Q: A tyrosine on one of the target's helices lies against both the framework and CDR3 of a nanobody (VHH). That target is nicotinamide-nucleotide adenylyltransferase from Thermoplasmata: MIVLFIGRFQPFHKGHLEVIKLYASKAEKILIGVGSAQYHHTLDNPFTYEERREMIRKSLEAEGIENFEIYPINDIHDYQRWVDHVASSLPKFDLVIARNPTTLKLFENKGYKVEKLPLLGGKDCRGSVIRKRMAEGKEWKHLVPAEVARYIEEIDGLSRIRQFYNSLLN

The nanobody starts as: EVQLVESGGGLVQPGGSLRLSCAASGFEIGLYESSWVRQAPGKGLEWIGRIDAGGRTDYNPSLKSLVTISRDNSKNTLYLQMNSLRAEDTATYYCARQDGYPPLNEYWGQGTTVTVSS

Backbone model:
């Protein structure tokens, strides 16, 4: 059974990691679709696809998870074409896992098997919350895997986020 | 709590213009990507366009000449200007905050209805 997990991963966080850990022991392979792959260096999308790919890869390898593949998915802004666009960007998959009801409905309407995910990692473990904490100088490292925190520091990611945050407030 | 409330819908004649508003509360609209989406009666969702935190806009190519998205950060409000309205523009119009990737908006307003009829 090959499972598809789609997210933006801006950044990859502990909630995402818990999902992958849950399914990695059950699945033959997990396909990780990185959405909005063409966008980067903005407040909403601070990290490139390659930076996000490295955060995910390093975190999964640190957990001893090897049965995954990571693919970019560019935005196309078309509800009717979106599922076919995703499918054409990836190898074949059997099951789509997601928390978002729109994702589940769109894939189910195209005949894919879907599973609804619970919220994992708590309510603060969300990309928008983590990015806002980074921008405001609040604690954020406890919401992401250690490899993600280390990588963000290595690429000076906080300076990148704060630069955009400050320019929008003035 | 995050809320989005659309207003400014109503009846308009073909060829007319209309400006819709989306009042945001619980967050600063200028720090997030926002979008407009519509749903005509009995039809699926149609993406109209987006405005990012930096103010860049992208539009559905089929609507690009008819619509303009703008934002007033001091009022925490998003706008959709529509011109040269046609009967097929009759729809419920929603604003949304992008917190996933399109079409996966996390926060939606309740919608405002636009009817284009003589």
């Amino acid at each position: 059974m090959i499972v598809l997990f789609i997210g933006r991963f801006q950044p990859f966080h502990k909630g995402h990691l818990e999902v992958i850990k849950l399914y990695a022991s059950k699945a033959e392979k997990i396909l990780i679709g990185v959405g909005s792959a063409q966008y980067h260096h903005t407040l909403d999308n601070p990290f490139t696809y390659e930076e996000r790919r490295e955060m995910i890869r390093k975190s999964l390898e640190a957990e001893g998870i090897e049965n995954f593949e990571i693919y970019p998915i560019n935005d196309i802004h078309d509800y009717q074409r979106w599922v076919d666009h995703v499918a054409s960007s990836l190898p074949k998959f059997d099951l789509v896992i997601a928390r978002n009801p729109t994702t589940l409905k769109l894939f189910e309407n195209k005949g894919y098997k879907v599973e609804k995910l619970p919220l994992l990692g708590g309510k603060d473990c969300r990309g928008s919350v983590i990015r806002k904490r980074m921008a405001e100088g609040k604690e954020w490292k406890h919401l992401v895997p250690a490899e993600v925190a280390r990588y963000i520091e290595e690429i000076d990611g906080l300076s990148r986020i704060r630069q955009f945050y400050n320019s929008l407030l003035n | 709590e995050v809320q989005l409330v659309e207003s400014g819908g109503g009846l308009v004649q073909p060829g007319g213009s209309l400006r819709l508003s989306c009042a945001a509360s619980g967050f600063e609209i200028g720090l997030y990507e926002s979008s407009w989406v519509r749903q005509a009666p009995g039809k699926g969702l149609e993406w109209i366009g987006r405005i990012d935190a930096g103010g860049r806009t992208d539009y559905n190519p089929s609507l690009k000449s008819l619509v303009t998205i703008s934002r007033d950060n001091s009022k925490n409000t998003l706008y959709l200007q529509m011109n040269s309205l046609r009967a097929e523009d009759t729809a419920t119009y929603y604003c949304a905050r992008q917190d996933g990737y399109p079409p996966l908006n996390e926060y939606w307003g309740q919608g405002t209805t636009v009817t284009v009829s003589s």

How should I read the trials?

A: That tyrosine is Y79; numbering runs sequentially along each chain, not by an antibody scheme. The structures are modeled, and every binding outcome is a prediction drawn from them, not a measurement. Each trial is compared with the best design so far.

Q: What does Y to F at position 32, in CDR1, do?

A: Predicted binding is about the same. The binder's Y32 grazes target D44, S128 and K132, while F32 rests on S128, so the hydroxyl seems to matter little here. Y32 stays.

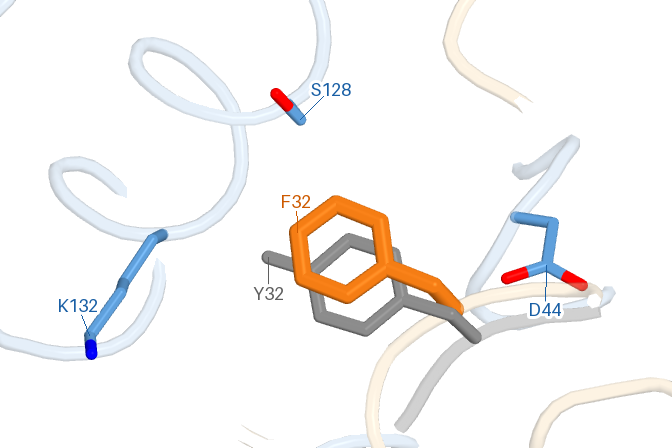
Y to F at position 32, with the old side chain gray, the new one orange, and target D44, S128 and K132 blue. Each close-up shows one of several predicted models, with close polar atoms joined by dashes; the text follows the consensus of the predictions, so the two can differ.

Q: And P to S at position 102 with Y to D at position 107, both in CDR3?

A: The pair is predicted to diminish binding and is dropped. Position 102 trades packing on target H77 for a backbone hydrogen bond to Y79, position 107 loses its hydrogen bond to target R126, and the binder shifts. Neither substitution can be blamed alone.

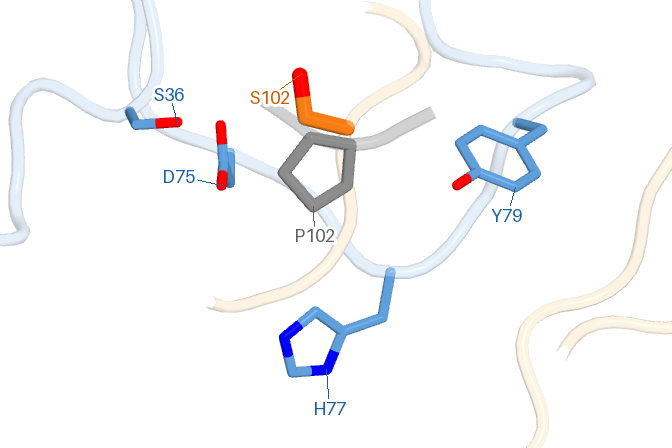
P to S at position 102, with target S36, D75, H77 and Y79.

Q: What about L to F at position 104, in CDR3?

A: It leaves predicted binding essentially level, so L104 stays. Leucine packs against target T103, and phenylalanine against Y79, W82 and L106, apparently an even exchange.

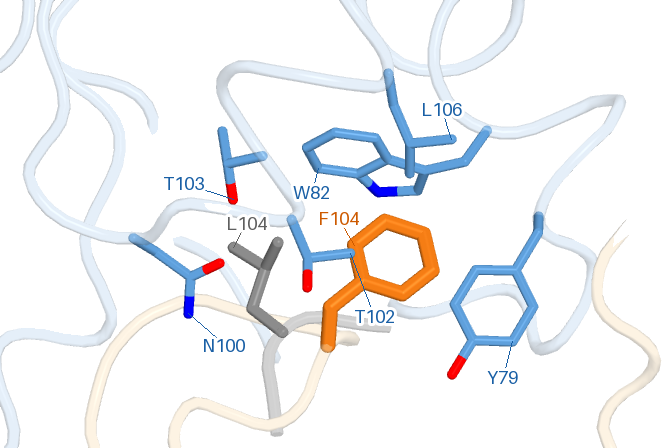
L to F at position 104, with target Y79, W82, T103 and L106.

Q: How does A to F at position 53, in CDR2, fare?

A: It is predicted to diminish binding and is set aside. Alanine lightly touches target L43, D44 and L168. The variant cannot be placed reliably, so crowding by the ring is only a guess.

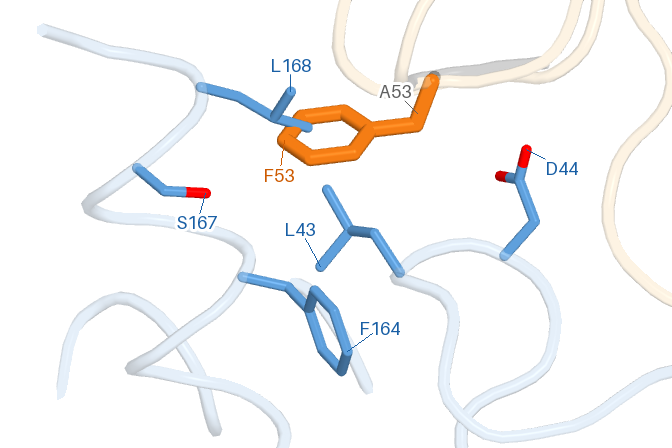
A to F at position 53, overlaid on the earlier pose, with target L43, D44 and L168.

Q: And G to D at position 100, in CDR3?

A: This is predicted to boost binding and is carried forward. Glycine only brushes target R8. Aspartate forms a salt bridge with target R131, packs against R126 and G127, and hydrogen-bonds to the backbone of G127 and S128, while its own backbone pairs with that of R8. A carboxylate plausibly suits this arginine-rich patch.

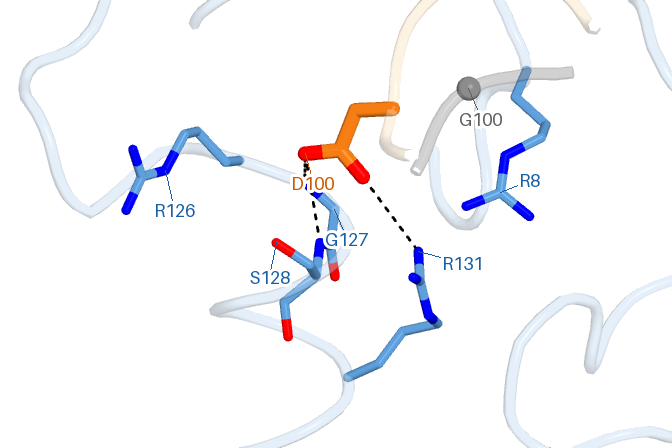
G to D at position 100, with target R8, R126, G127, S128 and R131.

Q: What comes of G to I at position 30, in CDR1?

A: A boost in binding is predicted, and I30 joins the best design so far. Glycine hardly reaches target L168, whereas isoleucine packs against it, probably burying hydrophobic surface. The binder's L31 and A53 also gain packing on target K132 and L43, respectively.

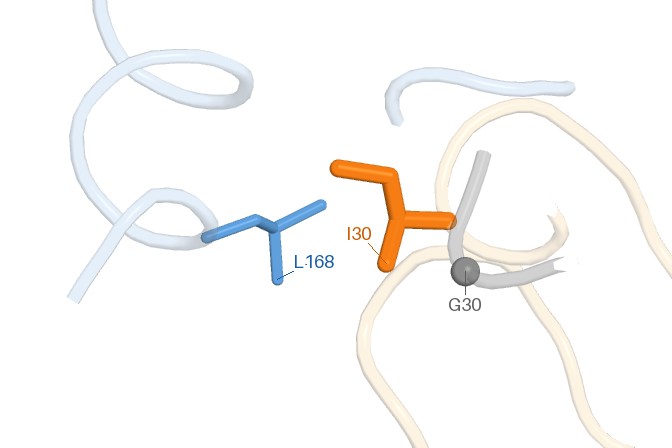
G to I at position 30, with target L168.

Q: What about D to N at position 99 with D to W at position 100, in CDR3?

A: Together they are predicted to diminish binding sharply, so both aspartates stay. Position 99 loses its hydrogen bonds to target R8 and N100. Tryptophan leans on R8 but cannot replace the salt bridges to R8 and R131, and the binder moves. Lost negative charge is a likely cause, though the substitutions are not separated.

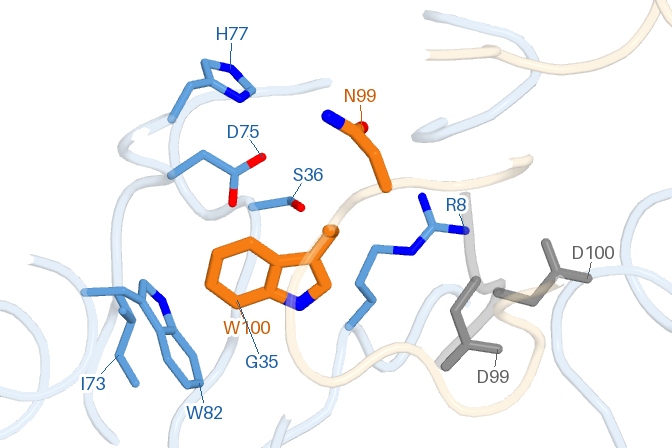
D to N at position 99 and D to W at position 100, with the old binder overlaid on the new pose near target R8, D75 and W82.

Q: And P to H at position 102?

A: Histidine is predicted to diminish binding and is not kept. Proline now lies against target N100; histidine keeps that contact and adds I6. The contacts do not explain the decline.

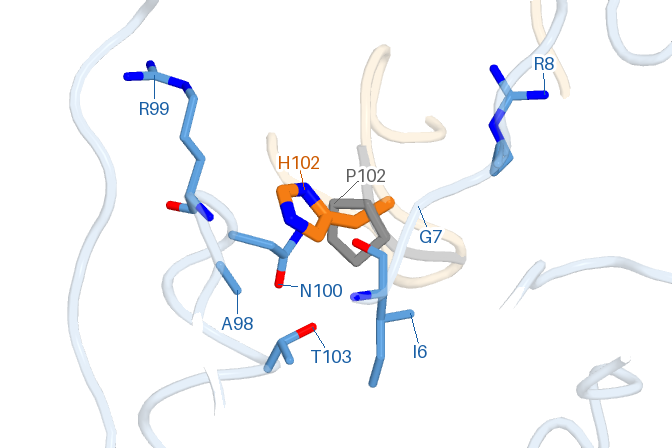
P to H at position 102, with target I6 and N100.

Q: How does I to R at position 30 fare?

A: Diminished binding is predicted, so I30 stays. Arginine only skims target L168 and L169, and the binder's A53 loses its packing on target L43 and backbone hydrogen bond to D44. A charged side chain seems a poorer partner for these leucines.

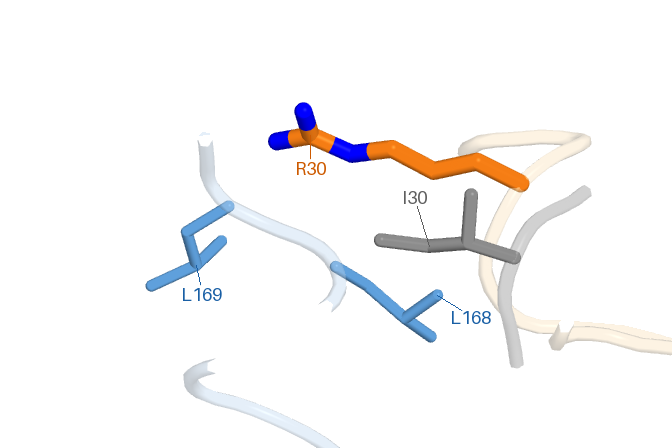
I to R at position 30, with target L168 and L169.

Q: What of D to W at position 58, in CDR2, with D to W at position 99?

A: This pair is predicted to diminish binding greatly and is discarded. Position 58 loses its faint contact with target Y39. The binder's W99 still packs on target N100 but lacks the hydrogen bonds to it and R8. Either tryptophan, or both, could be responsible.

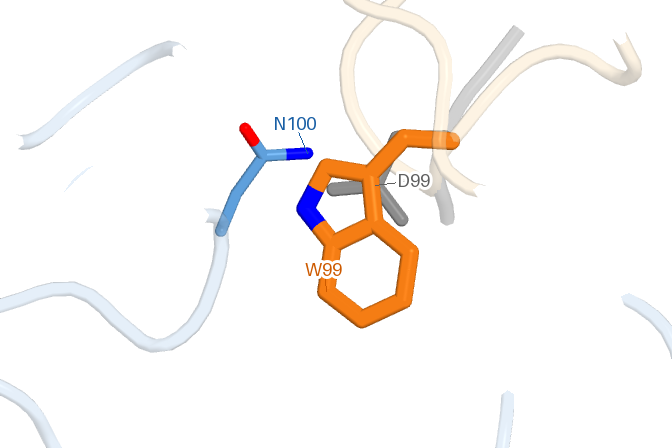
D to W at position 99, with target N100.

Q: And P to D at position 102 with E to D at position 106, in CDR3?

A: They are predicted to boost binding, and both are carried forward. The binder's D102 keeps proline's packing on target N100, adds I6, and hydrogen-bonds to N100 and T103. Position 106 remains at the fringe of the interface. The new hydrogen bonds, which histidine does not make, may explain the gain, but neither substitution is tested alone.

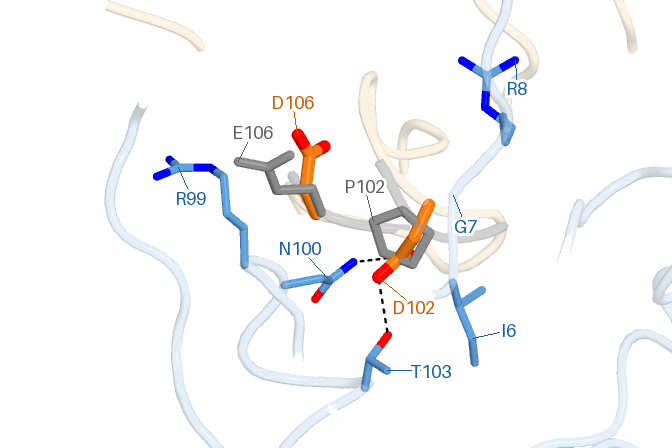
P to D at position 102 and E to D at position 106, with target I6, R99, N100 and T103.

Q: What does D to Q at position 99 do?

A: It is predicted to diminish binding, so D99 stays. Glutamine keeps the backbone hydrogen bond to target R8 and the packing on N100, but loses the hydrogen bond to N100. The binder's Y101 also comes away from target L119, and its P103 from target I6 and R8.

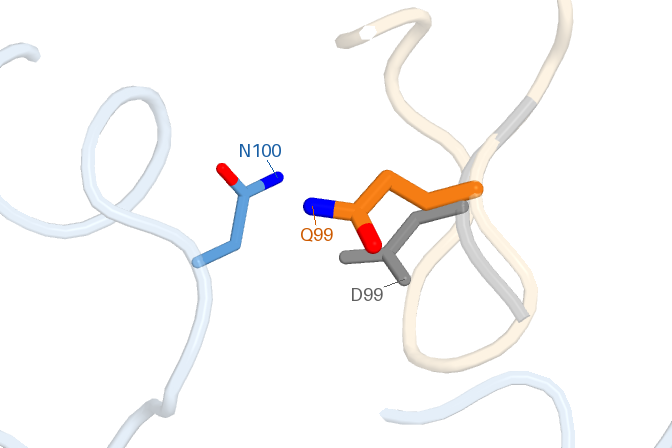
D to Q at position 99, with target N100.

Q: And D to S at position 99?

A: Predicted binding hardly changes, and D99 is retained. Serine keeps only the backbone hydrogen bond to target R8, so neither the charge nor the bond to N100 looks essential. Glutamine's drawback may instead be its length.

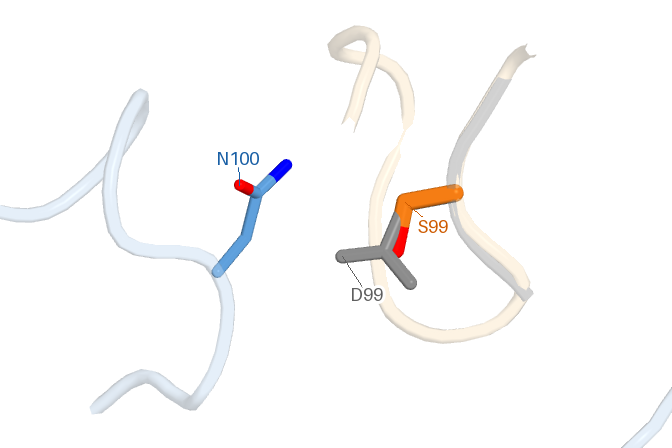
D to S at position 99, with target N100.

Q: What about R to Y at position 50, in CDR2?

A: Tyrosine is predicted to diminish binding and is dropped. It keeps arginine's packing on target Y39 and adds H77. However, the binder's I30 leaves target Y165 and its L31 loses a backbone hydrogen bond to target R131, so the cost may lie in CDR1.

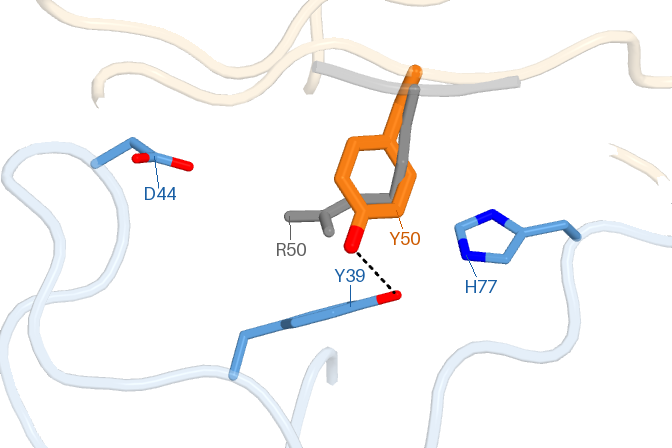
R to Y at position 50, with target Y39, D44 and H77.

Q: How does D to L at position 100 fare?

A: Steeply diminished binding is predicted, so D100 stays. The salt bridge to target R131 and hydrogen bonds to S128 vanish, and the binder repositions, with leucine against target Y79, W82 and T102. Hydrophobic packing apparently cannot replace that polar anchor.

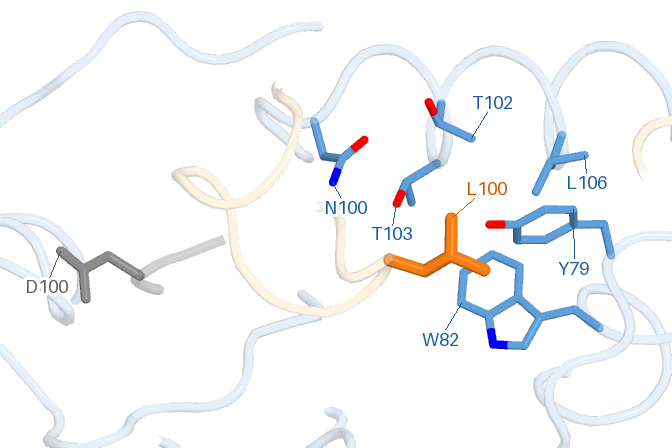
D to L at position 100, with the old binder overlaid on the new pose near target Y79, W82, T102 and T103.

Q: And A to N at position 53?

A: It is predicted to diminish binding severely, and A53 stays. Asparagine still touches target L43 and hydrogen-bonds to the backbone of D44, but CDR1 suffers: the binder's E28 loses its salt bridge to target K132, and its I30 and L31 lose packing on target Y165 and L43. Taken with phenylalanine, this suggests there is little spare room.

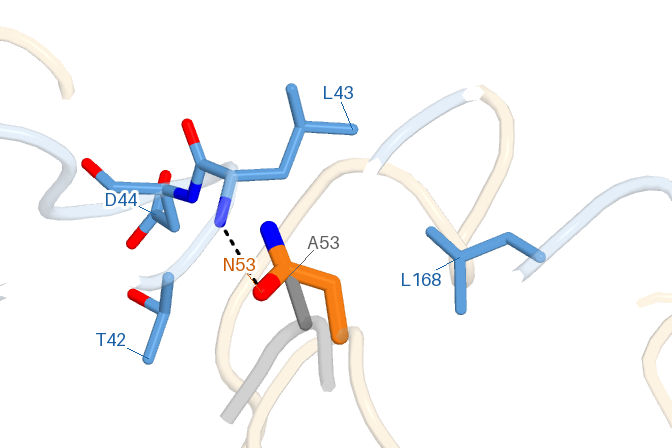
A to N at position 53, with target T42, L43, D44 and L168.

Q: Which design comes out best?

A: The one carrying I30, D100, D102 and D106. Together these are predicted to boost binding greatly over the start, with a confidently modeled interface: EVQLVESGGGLVQPGGSLRLSCAASGFEIILYESSWVRQAPGKGLEWIGRIDAGGRTDYNPSLKSLVTISRDNSKNTLYLQMNSLRAEDTATYYCARQDDYDPLNDYWGQGTTVTVSS

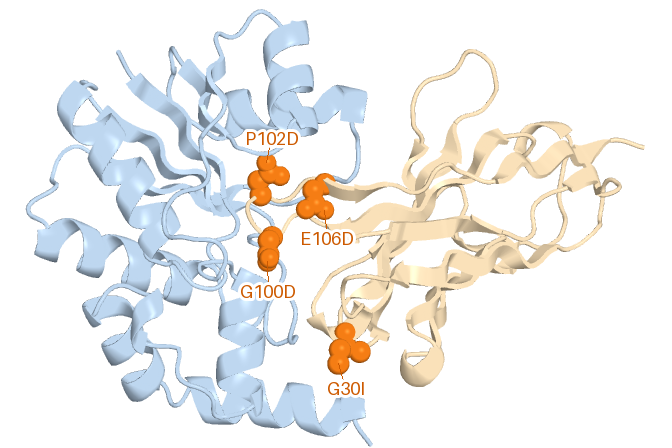
The final complex, with the target pale blue, the binder pale orange, and side chains that differ from the start as orange spheres.

Q: What does this target want from a binder?

A: The predictions favor a CDR3 anchored by aspartate at position 100, facing target S128 and R131. They also favor D102, tested only alongside D106, bonding to target N100 and T103. The binder's P103 and L104 cover target W82, while its framework V37, L45 and W108 gather around target Y79.

Elsewhere they favor hydrophobic isoleucine at position 30 against target L168, small alanine at 53, arginine over tyrosine at 50, and a short polar side chain at 99. They disfavor bulk at 53 or 99, arginine at 30, histidine at 102, and a hydrophobic replacement for the binder's D100.